# Reading an antibody interface with a bacterial GIY-YIG protein

The target is a bacterial GIY-YIG domain-containing protein: MTRAWVYMLTNRPDGVLYTGMCNADLRRRIWEHREGGGSSFTHKYNCKRLVWFSGFVDVTAAAEQERRMKRWKRVWKVELIEQANPDWRDLYPDISG

The starting antibody Fv has a heavy chain (HC) and a light chain (LC), each numbered sequentially: VH: QVQLVQSGAEVKKPGASVKVSCKASGYTSGFDTSNWMRQAPGQGLEWMGWIFIGDGQTKYADKFQGRVTFTLDTSISTAYMELSRLRSDDTAVYYCARNQPPSNFLQYWGQGTLVTVSS VL: DVVMTQSPLSLPVTLGQPASISCRSSQSLVSYRGTNRLHWYLQKPGQSPQLLIYKASNRASGVPDRFSGSGSGTDFTLKISRVEAEDVGVYYCMQMLRAPYTFGQGTKLEIK

A model of the two together, with the target as the first chain:
């Protein structure tokens, strides 16, 4: 059973990247960012497009992954996104259904 | 700098399952993707899918969806491919291959595992 | 699915002469960052495939400079400036932009 999520948001394909984590409903957390209430960074840069996410059973593992990813070079994040989401589609509709 | 060693050849009857292992040694990262391909005798290469080492997320080619399962045992640095309900046209050499971030191309390949399906 | 089409499928070449292999995709292989997600592999007789060229034009480590890749979008070419005996095998192009990742049919290079 998934207990935590690590995700990446952007403002446009190949745009500004935000890495985040949540312990709860991924759907609700992404909605908060889209409405401008998620973080000052995503509000400032208009990062509303969900382009990557991964579920974790272990909350500690998710926290460690998010911490590592925040320190990754941009090219690493971009390659991870494009592997599963080459068109940089907004994935929010996929998790809202 | 990474070596991939696959399990040995297998002979199976139609309807059975086969599980091929792929053990990695040398320097690896926790963010590699393990890809699986096959090659029927005298034929070209066919991609079957991938598994992300970091969280076990999978993507299967539609052709194999429902018959193939990828798994990991990270404690022994090994990925597995299991193909069920085997048919004679599943006879092929099966390959594992890995990339290392940030690359999304297959730099390291295992030696291949021949699976023969015959009655 | 992205269809990859190679030509020729059989390529007999005299030692020391140039060789050229074409690869076409049914869709553009250009990522949003402008990189071509097209890679070339050589499978020597009895061996696993080995990477020659990644992202259309970059030689992999240890690959001799007589190998070069070019092209963009849907049309790609692998060239060998002077074929050597060790170049015998089957050459594959592979796209890794969109799952399912797909290979060309292969081009068998032989010394005549």
């Amino acid at each position: 059973m998934t207990r935590a999520w690590v995700y990446m948001l952007t403002n446009r394909p190949d745009g500004v990247l935000y890495t985040g984590m949540c312990n709860a409903d991924l759907r609700r957390r992404i909605w908060e960012h889209r409405e401008g209430g998620g973080s000052s960074f995503t509000h400032k840069y208009n990062c509303k497009r969900l382009v990557w996410f991964s579920g974790f059973v272990d909350v500690t593992a998710a926290a460690e992954q998010e911490r590592r990813m925040k320190r990754w070079k941009r090219v690493w994040k971009v390659e991870l996104i494009e592997q599963a989401n080459p068109d940089w589609r907004d994935l929010y509709p996929d998790i809202s259904g | 700098q990474v070596q991939l060693v696959q399990s040995g050849a297998e002979v199976k009857k139609p309807g059975a399952s086969v599980k091929v292992s792929c053990k990695a040694s040398g320097y690896t990262s926790g963010f590699d993707t393990s890809n699986w391909m096959r090659q029927a005798p005298g034929q070209g290469l066919e991609w079957m899918g991938w598994i992300f080492i970091g969280d076990g997320q999978t993507k299967y080619a539609d052709k194999f969806q429902g018959r193939v399962t990828f798994t990991l045992d990270t404690s022994i640095s090994t990925a597995y491919m299991e193909l069920s309900r085997l048919r004679s046209d599943d006879t092929a050499v099966y390959y594992c291959a890995r990339n290392q971030p940030p690359s999304n191309f297959l730099q390291y390949w295992g030696q291949g595992t021949l699976v023969t399906v015959s009655s | 699915d992205v269809v990859m089409t190679q030509s020729p499928l059989s390529l007999p070449v005299t030692l020391g002469q140039p060789a050229s292999i074409s690869c076409r995709s049914s869709q553009s292989l250009v990522s949003y960052r402008g990189t071509n997600r097209l890679h070339w592999y050589l499978q020597k007789p009895g061996q696993s495939p080995q990477l020659l060229i990644y992202k259309a034009s970059n030689r992999a480590s240890g690959v001799p400079d007589r190998f070069s890749g070019s092209g963009s979008g849907t049309d790609f070419t692998l060239k060998i400036s002077r074929v050597e005996a060790e170049d015998v095998g089957v050459y594959y192009c592979m796209q890794m932009l969109r799952a399912p990742y797909t290979f060309g049919q292969g081009t068998k290079l032989e010394i005549k």

Every structure and binding effect here is computed rather than measured.

## CDR-L1 and the first two heavy-chain loops

Step 1 makes the changes LC S31H and LC R33H in the starting design, our first parent, and the modelled interface deteriorates sharply. In the parent, LC S31 grazes target E82, while LC R33 rests against target D14 and V78. The variant cannot be placed reliably, and neither histidine can be blamed alone. Both are dropped.

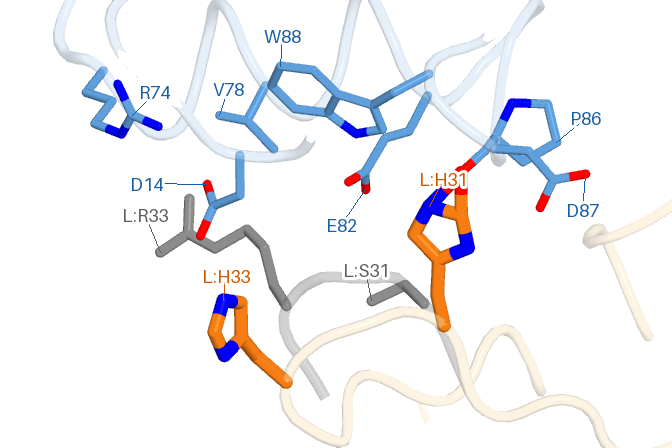
LC S31H and R33H near target D14, V78 and E82, with old side chains gray, new ones orange and target residues blue. The close-ups each come from a single predicted structure, whose polar contacts are dashed; the description keeps to bonds found in a majority of the models.

Step 2 pairs HC D55S with LC Y32F and is predicted to be harmless, though no better. The serine keeps the hydrogen bond to target S54 and adds packing on F56. The phenylalanine still lies against target P13 and W88, trading D87 for D14, which suggests that the tyrosine hydroxyl is dispensable. The parent stays.

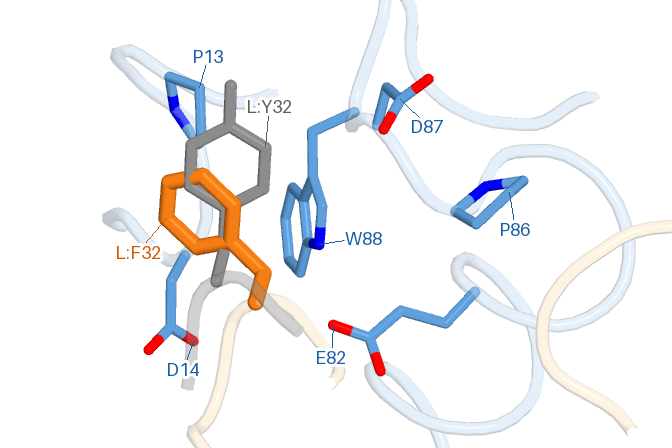
LC Y32F beside target P13, D14, D87 and W88.

In step 3, HC G30I and HC F31N together are predicted to strengthen binding. The old phenylalanine lies across target Q65, R68 and W72; the asparagine keeps the W72 contact and hydrogen-bonds to Q65. The isoleucine brushes target Q65 and R68, where glycine had no lasting contact. Pairing two amides may help, though the changes are not tested separately. This becomes the parent.

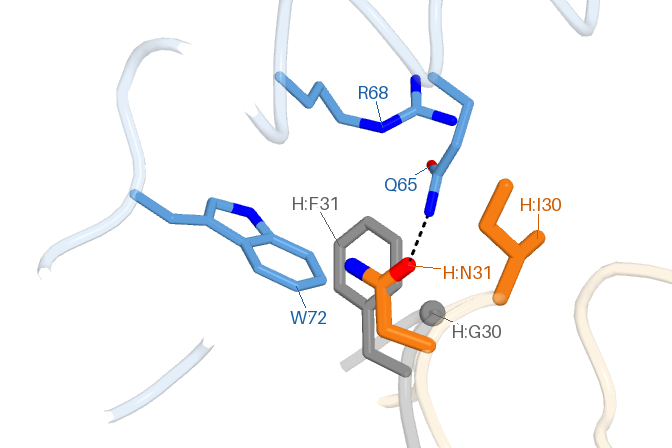
HC G30I and F31N with target Q65, R68 and W72.

Step 4, HC G54S with LC R33P, is computed to be highly unfavorable and is discarded. HC G54 only skims target F56, whereas LC R33 packs against target V78 and, in this parent, forms a salt bridge with D14. No dependable binding geometry emerges. Proline may distort the loop, but the serine could also contribute.

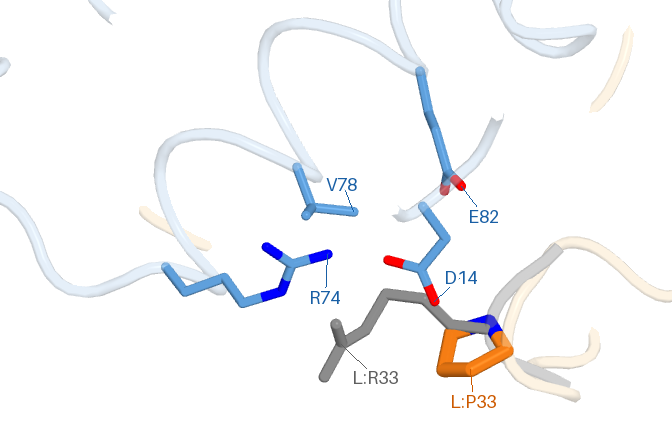
LC R33P laid onto the parent's pose, near target D14, R74, V78 and E82.

Step 5 tries LC Y32D alone, which is predicted to weaken binding greatly. The parent's tyrosine sits against target P13, D87 and W88. The variant's contacts are uncertain, but a negative charge would plausibly be unwelcome near target E82 and D87. Tyrosine stays.

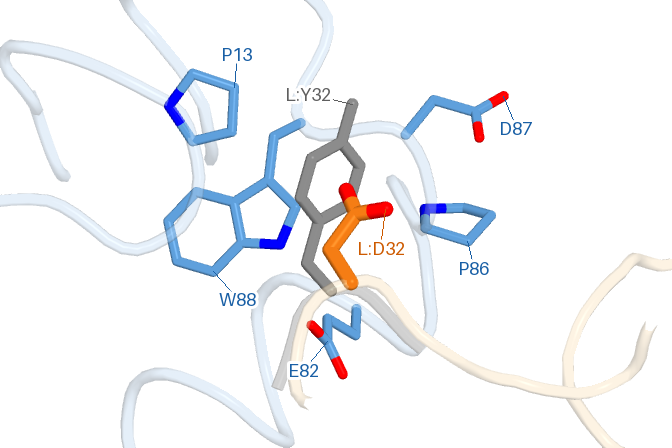
LC Y32D superimposed on the parent's pose, with target P13, E82, D87 and W88.

With HC F52M in step 6, the design is predicted to bind far more weakly. The phenylalanine, which is retained, meets a hydrophobic patch at target W52 and L80. Methionine is also nonpolar, yet gives no convincing complex, so the flat, rigid ring may be what suits this patch.

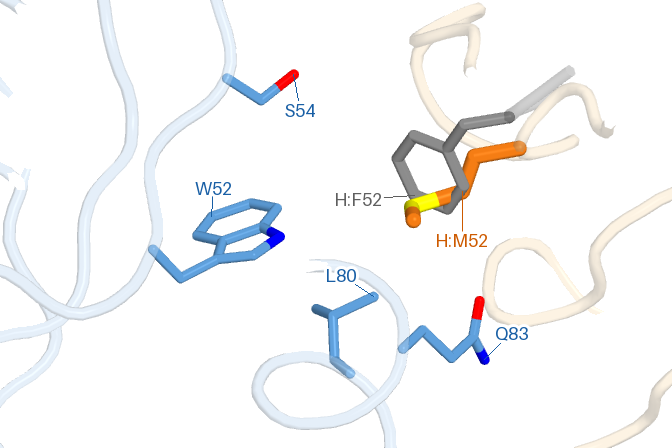
HC F52M beside target W52 and L80.

## The light chain and the target's acidic residues

Step 7 introduces LC R98F, and the modelled interface deteriorates badly. The arginine forms a salt bridge with target D87 that an uncharged ring cannot supply. Losing it probably explains why the variant finds no clear placement, and the parent stands.

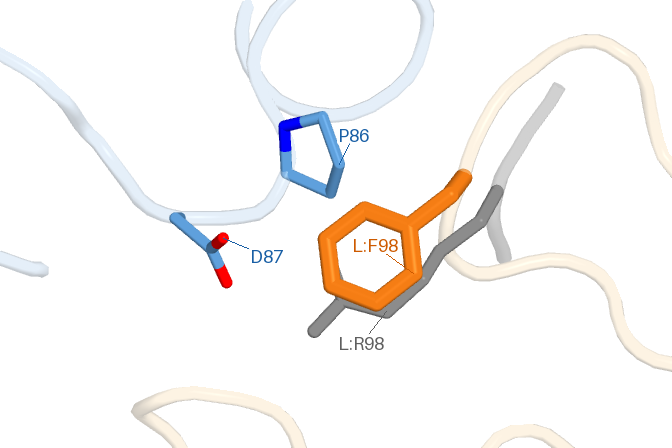
LC R98F next to target P86 and D87.

Step 8, LC R33L, is predicted to be very harmful and is not kept. Although the arginine lies near the like charge of target R74, it pairs with D14 and leans on V78. Leucine could offer packing but no polar side-chain bonds. The site seems to prefer a polar residue, though the model is too uncertain to show why.

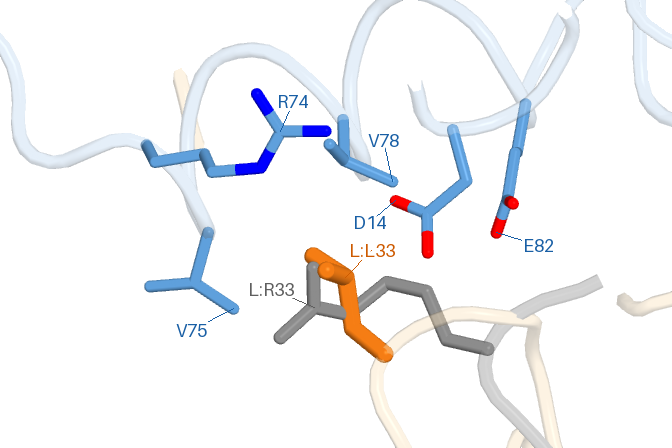
LC R33L among target D14, R74, V78 and E82.

Step 9 combines LC L97I and LC Y101K, a pair computed to be strongly unfavorable. In the parent, these residues make only glancing contact with target P86 and Q83, respectively. That does not explain so large a loss, and the variant yields no trustworthy structure. Neither change is kept.

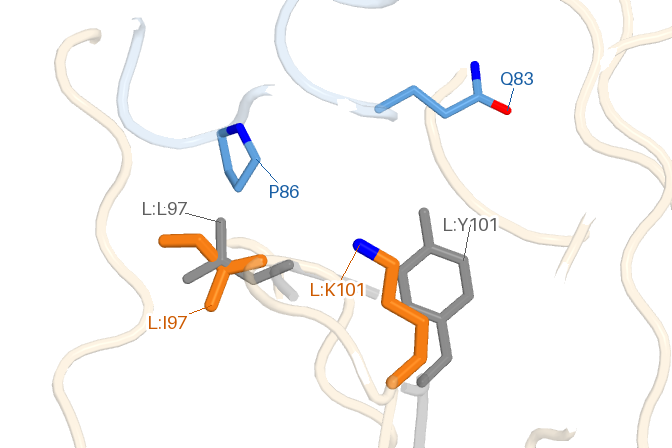
LC L97I and Y101K with target Q83 and P86.

## Across the heavy-chain loops and back to CDR-L1

In step 10, HC Q107P is computed to be neutral. Neither glutamine nor proline holds a contact with the target from this CDR-H3 position, which fits the outcome. The parent is unchanged.

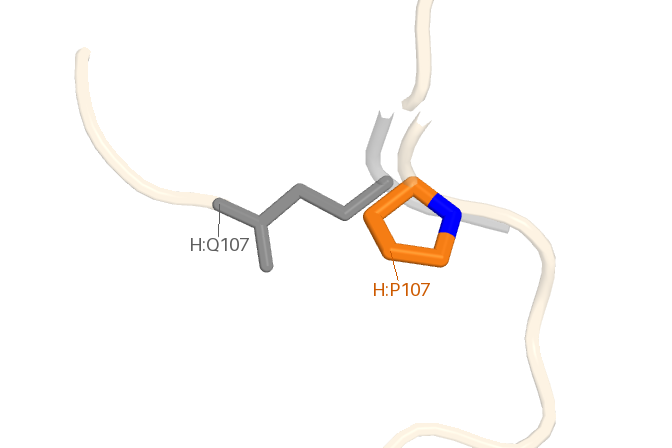
HC Q107P, with no target residue close enough to draw.

Step 11 brings HC G54P and LC Y32N, and predicted binding stays about level. The asparagine keeps contact with target W88 and hydrogen-bonds to the backbone of P86, perhaps compensating for the missing ring. The proline lightly touches target F56 and Q65. Elsewhere, HC D55 and HC P102 gain packing, while HC N31 loses its bond to target Q65. The pair is not carried forward.

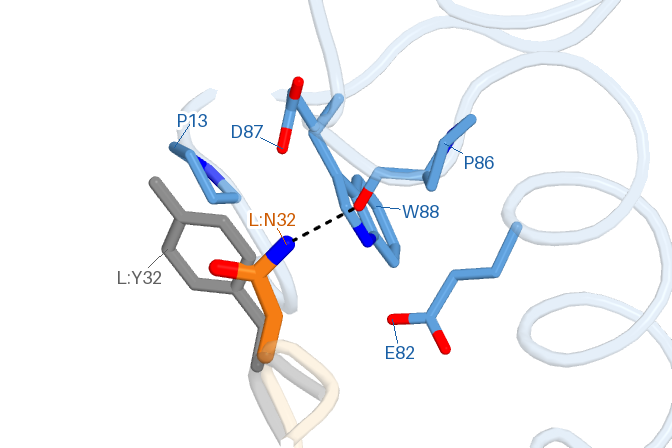
LC Y32N near target P13, P86 and W88.

Step 12, HC N31L plus HC T33S, is predicted to weaken binding. Leucine packs against target W72 and L80 but cannot hydrogen-bond to Q65. Serine preserves the bond to target Q83 without threonine's packing, and HC W50 loses contact with target A84. Any of these losses could matter, and the parent remains.

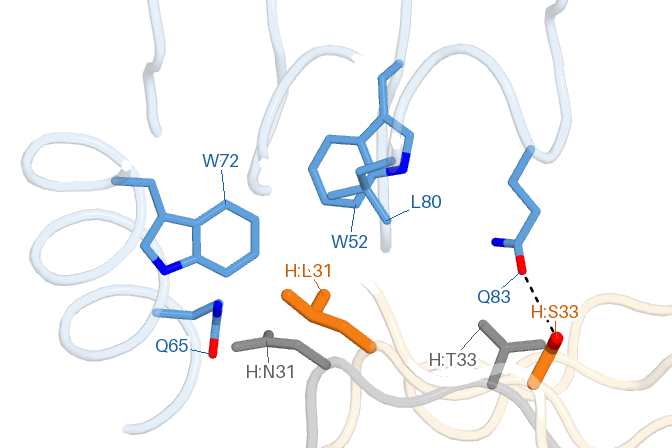
HC N31L and T33S with target Q65, W72, L80 and Q83.

LC Y32W, in step 13, makes the modelled interface deteriorate severely and is rejected. No reliable arrangement replaces the tyrosine's packing on target P13, D87 and W88. Since phenylalanine and asparagine are tolerated in their paired steps, tryptophan may simply be too large.

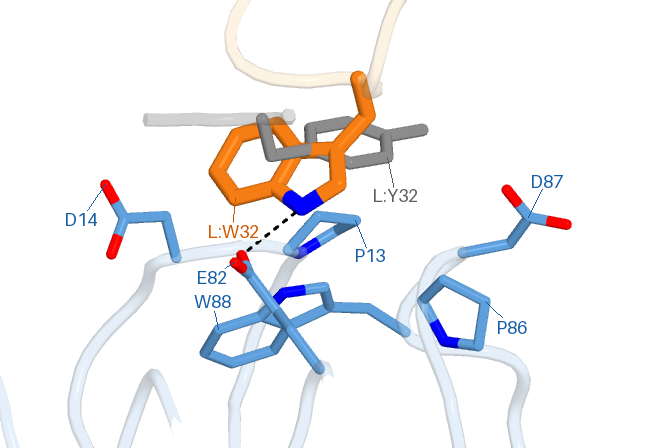
LC Y32W beside target P13, D87 and W88.

Step 14 joins HC D55I to HC N104F and is predicted to be harmless, without a clear gain. Isoleucine exchanges the hydrogen bond to target S54 for packing on W52, Q65 and L80. Phenylalanine spreads over target E79, E82 and Q83, where asparagine only grazed E79, while HC T33 loses its packing on target Q83. Gains and losses may cancel, and the parent is kept.

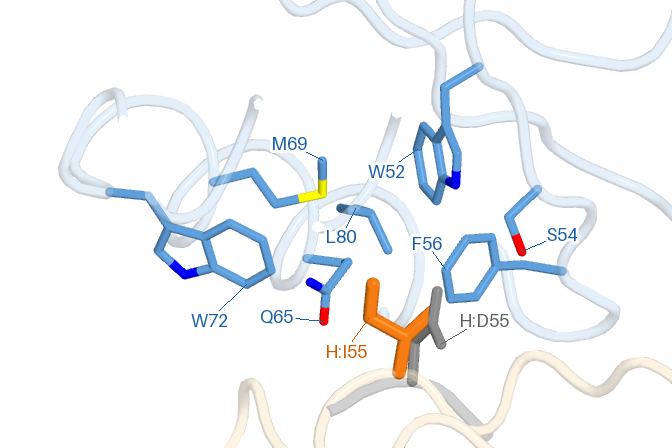
HC D55I, with the parent laid onto the new pose, near target W52, S54, Q65 and L80.

In step 15, the LC S31K variant is predicted to bind much more weakly and is set aside. The serine just reaches target E82, so lysine might seem a natural partner, but no credible complex results. Together with the histidine in step 1, this suggests that there is little room here.

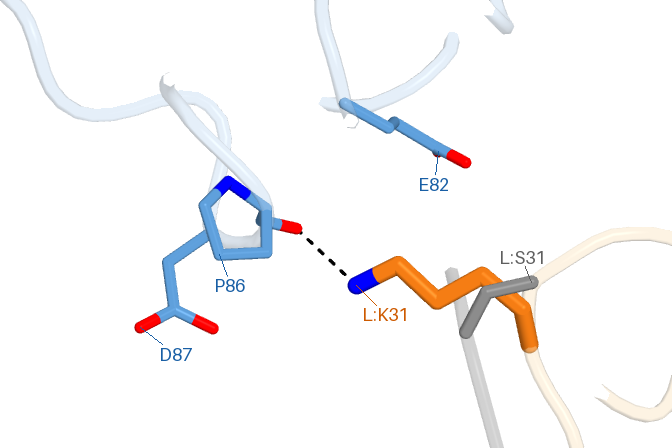
LC S31K near target E82, P86 and D87.

## CDR-H3, CDR-L1 and the target surface from W72 to E82

Step 16 makes the change HC P102H, and the modelled interface improves greatly. Proline rests on target W76 alone, whereas histidine reaches both W72 and W76. HC N104 also gains a hydrogen bond to target E79 and packing on Q83, although HC N99 loses its bond to target Q83. The benefit may come from aromatic packing, from freeing the loop of a proline, or both. This is the new parent.

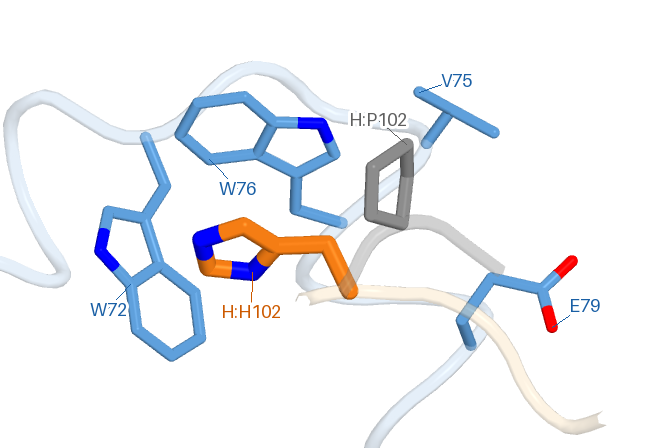
HC P102H with target W72, W76 and E79.

Step 17 combines HC P101F with LC R33S and is predicted to be helpful. Where proline had no stable contact, phenylalanine lies against target W72 and W76, taking over the W72 contact from HC H102. The serine gives up arginine's packing on target V78, removes a positive charge near target R74, and hydrogen-bonds to target E82 through both backbone and side chain. LC S31 now bonds to target E82 too, and HC N99 regains its bond to target Q83.

A small polar residue may thus suit LC position 33 in a way that histidine, proline and leucine do not, although either change could account for the gain. Both are kept.

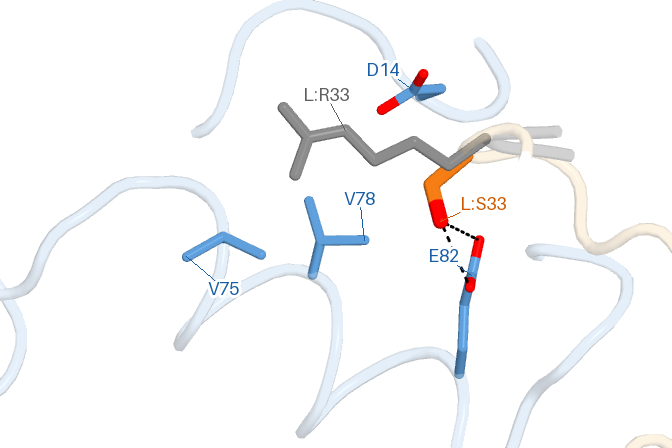
LC R33S beside target D14, V78 and E82.

## What this target wants from a binder

The best design carries HC G30I, F31N, P101F and P102H together with LC R33S. It is predicted to bind far more tightly than the start, with a confidently modelled interface.

Its sequence is: VH: QVQLVQSGAEVKKPGASVKVSCKASGYTSINDTSNWMRQAPGQGLEWMGWIFIGDGQTKYADKFQGRVTFTLDTSISTAYMELSRLRSDDTAVYYCARNQFHSNFLQYWGQGTLVTVSS VL: DVVMTQSPLSLPVTLGQPASISCRSSQSLVSYSGTNRLHWYLQKPGQSPQLLIYKASNRASGVPDRFSGSGSGTDFTLKISRVEAEDVGVYYCMQMLRAPYTFGQGTKLEIK

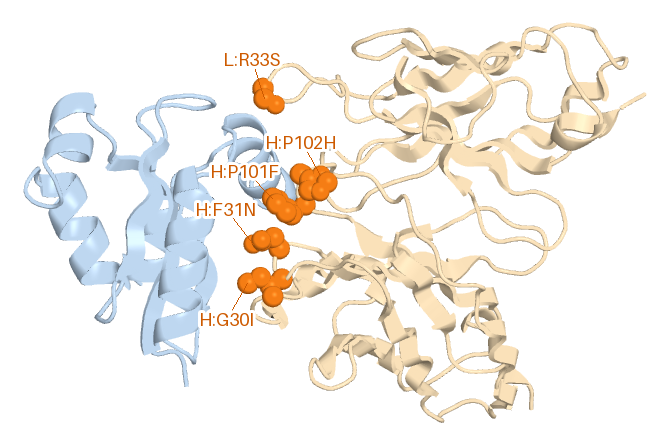
The whole final complex, with the target pale blue, the binder pale orange and side chains that differ from the start as orange spheres.

On the heavy chain, the predictions favor rings against the target's hydrophobic surfaces: HC F101 on target W72 and W76, HC H102 on target W76, and HC F52 on target L80. Polar side chains surround them, with HC N31 bonding to target Q65, HC N99 to target Q83 and HC N104 to target E79, while HC T33 packs on target Q83. HC positions 55, 104 and 107 appear tolerant of the changes tried.

On the light chain, they favor partners for the target's acids. LC R98 pairs with target D87, while LC R37 and LC K55, never varied here, pair with target E79, the former also reaching E82. Small hydrogen-bonding serines at LC positions 31 and 33 suit target E82. LC position 32 takes an uncharged residue no larger than tyrosine against target W88.

The predictions argue against bulk at LC position 31, aspartate or tryptophan at LC 32, and leucine or possibly proline at LC 33. They also disfavor the LC L97I and Y101K pair, removing the ring of HC F52, and giving up the charge of LC R98.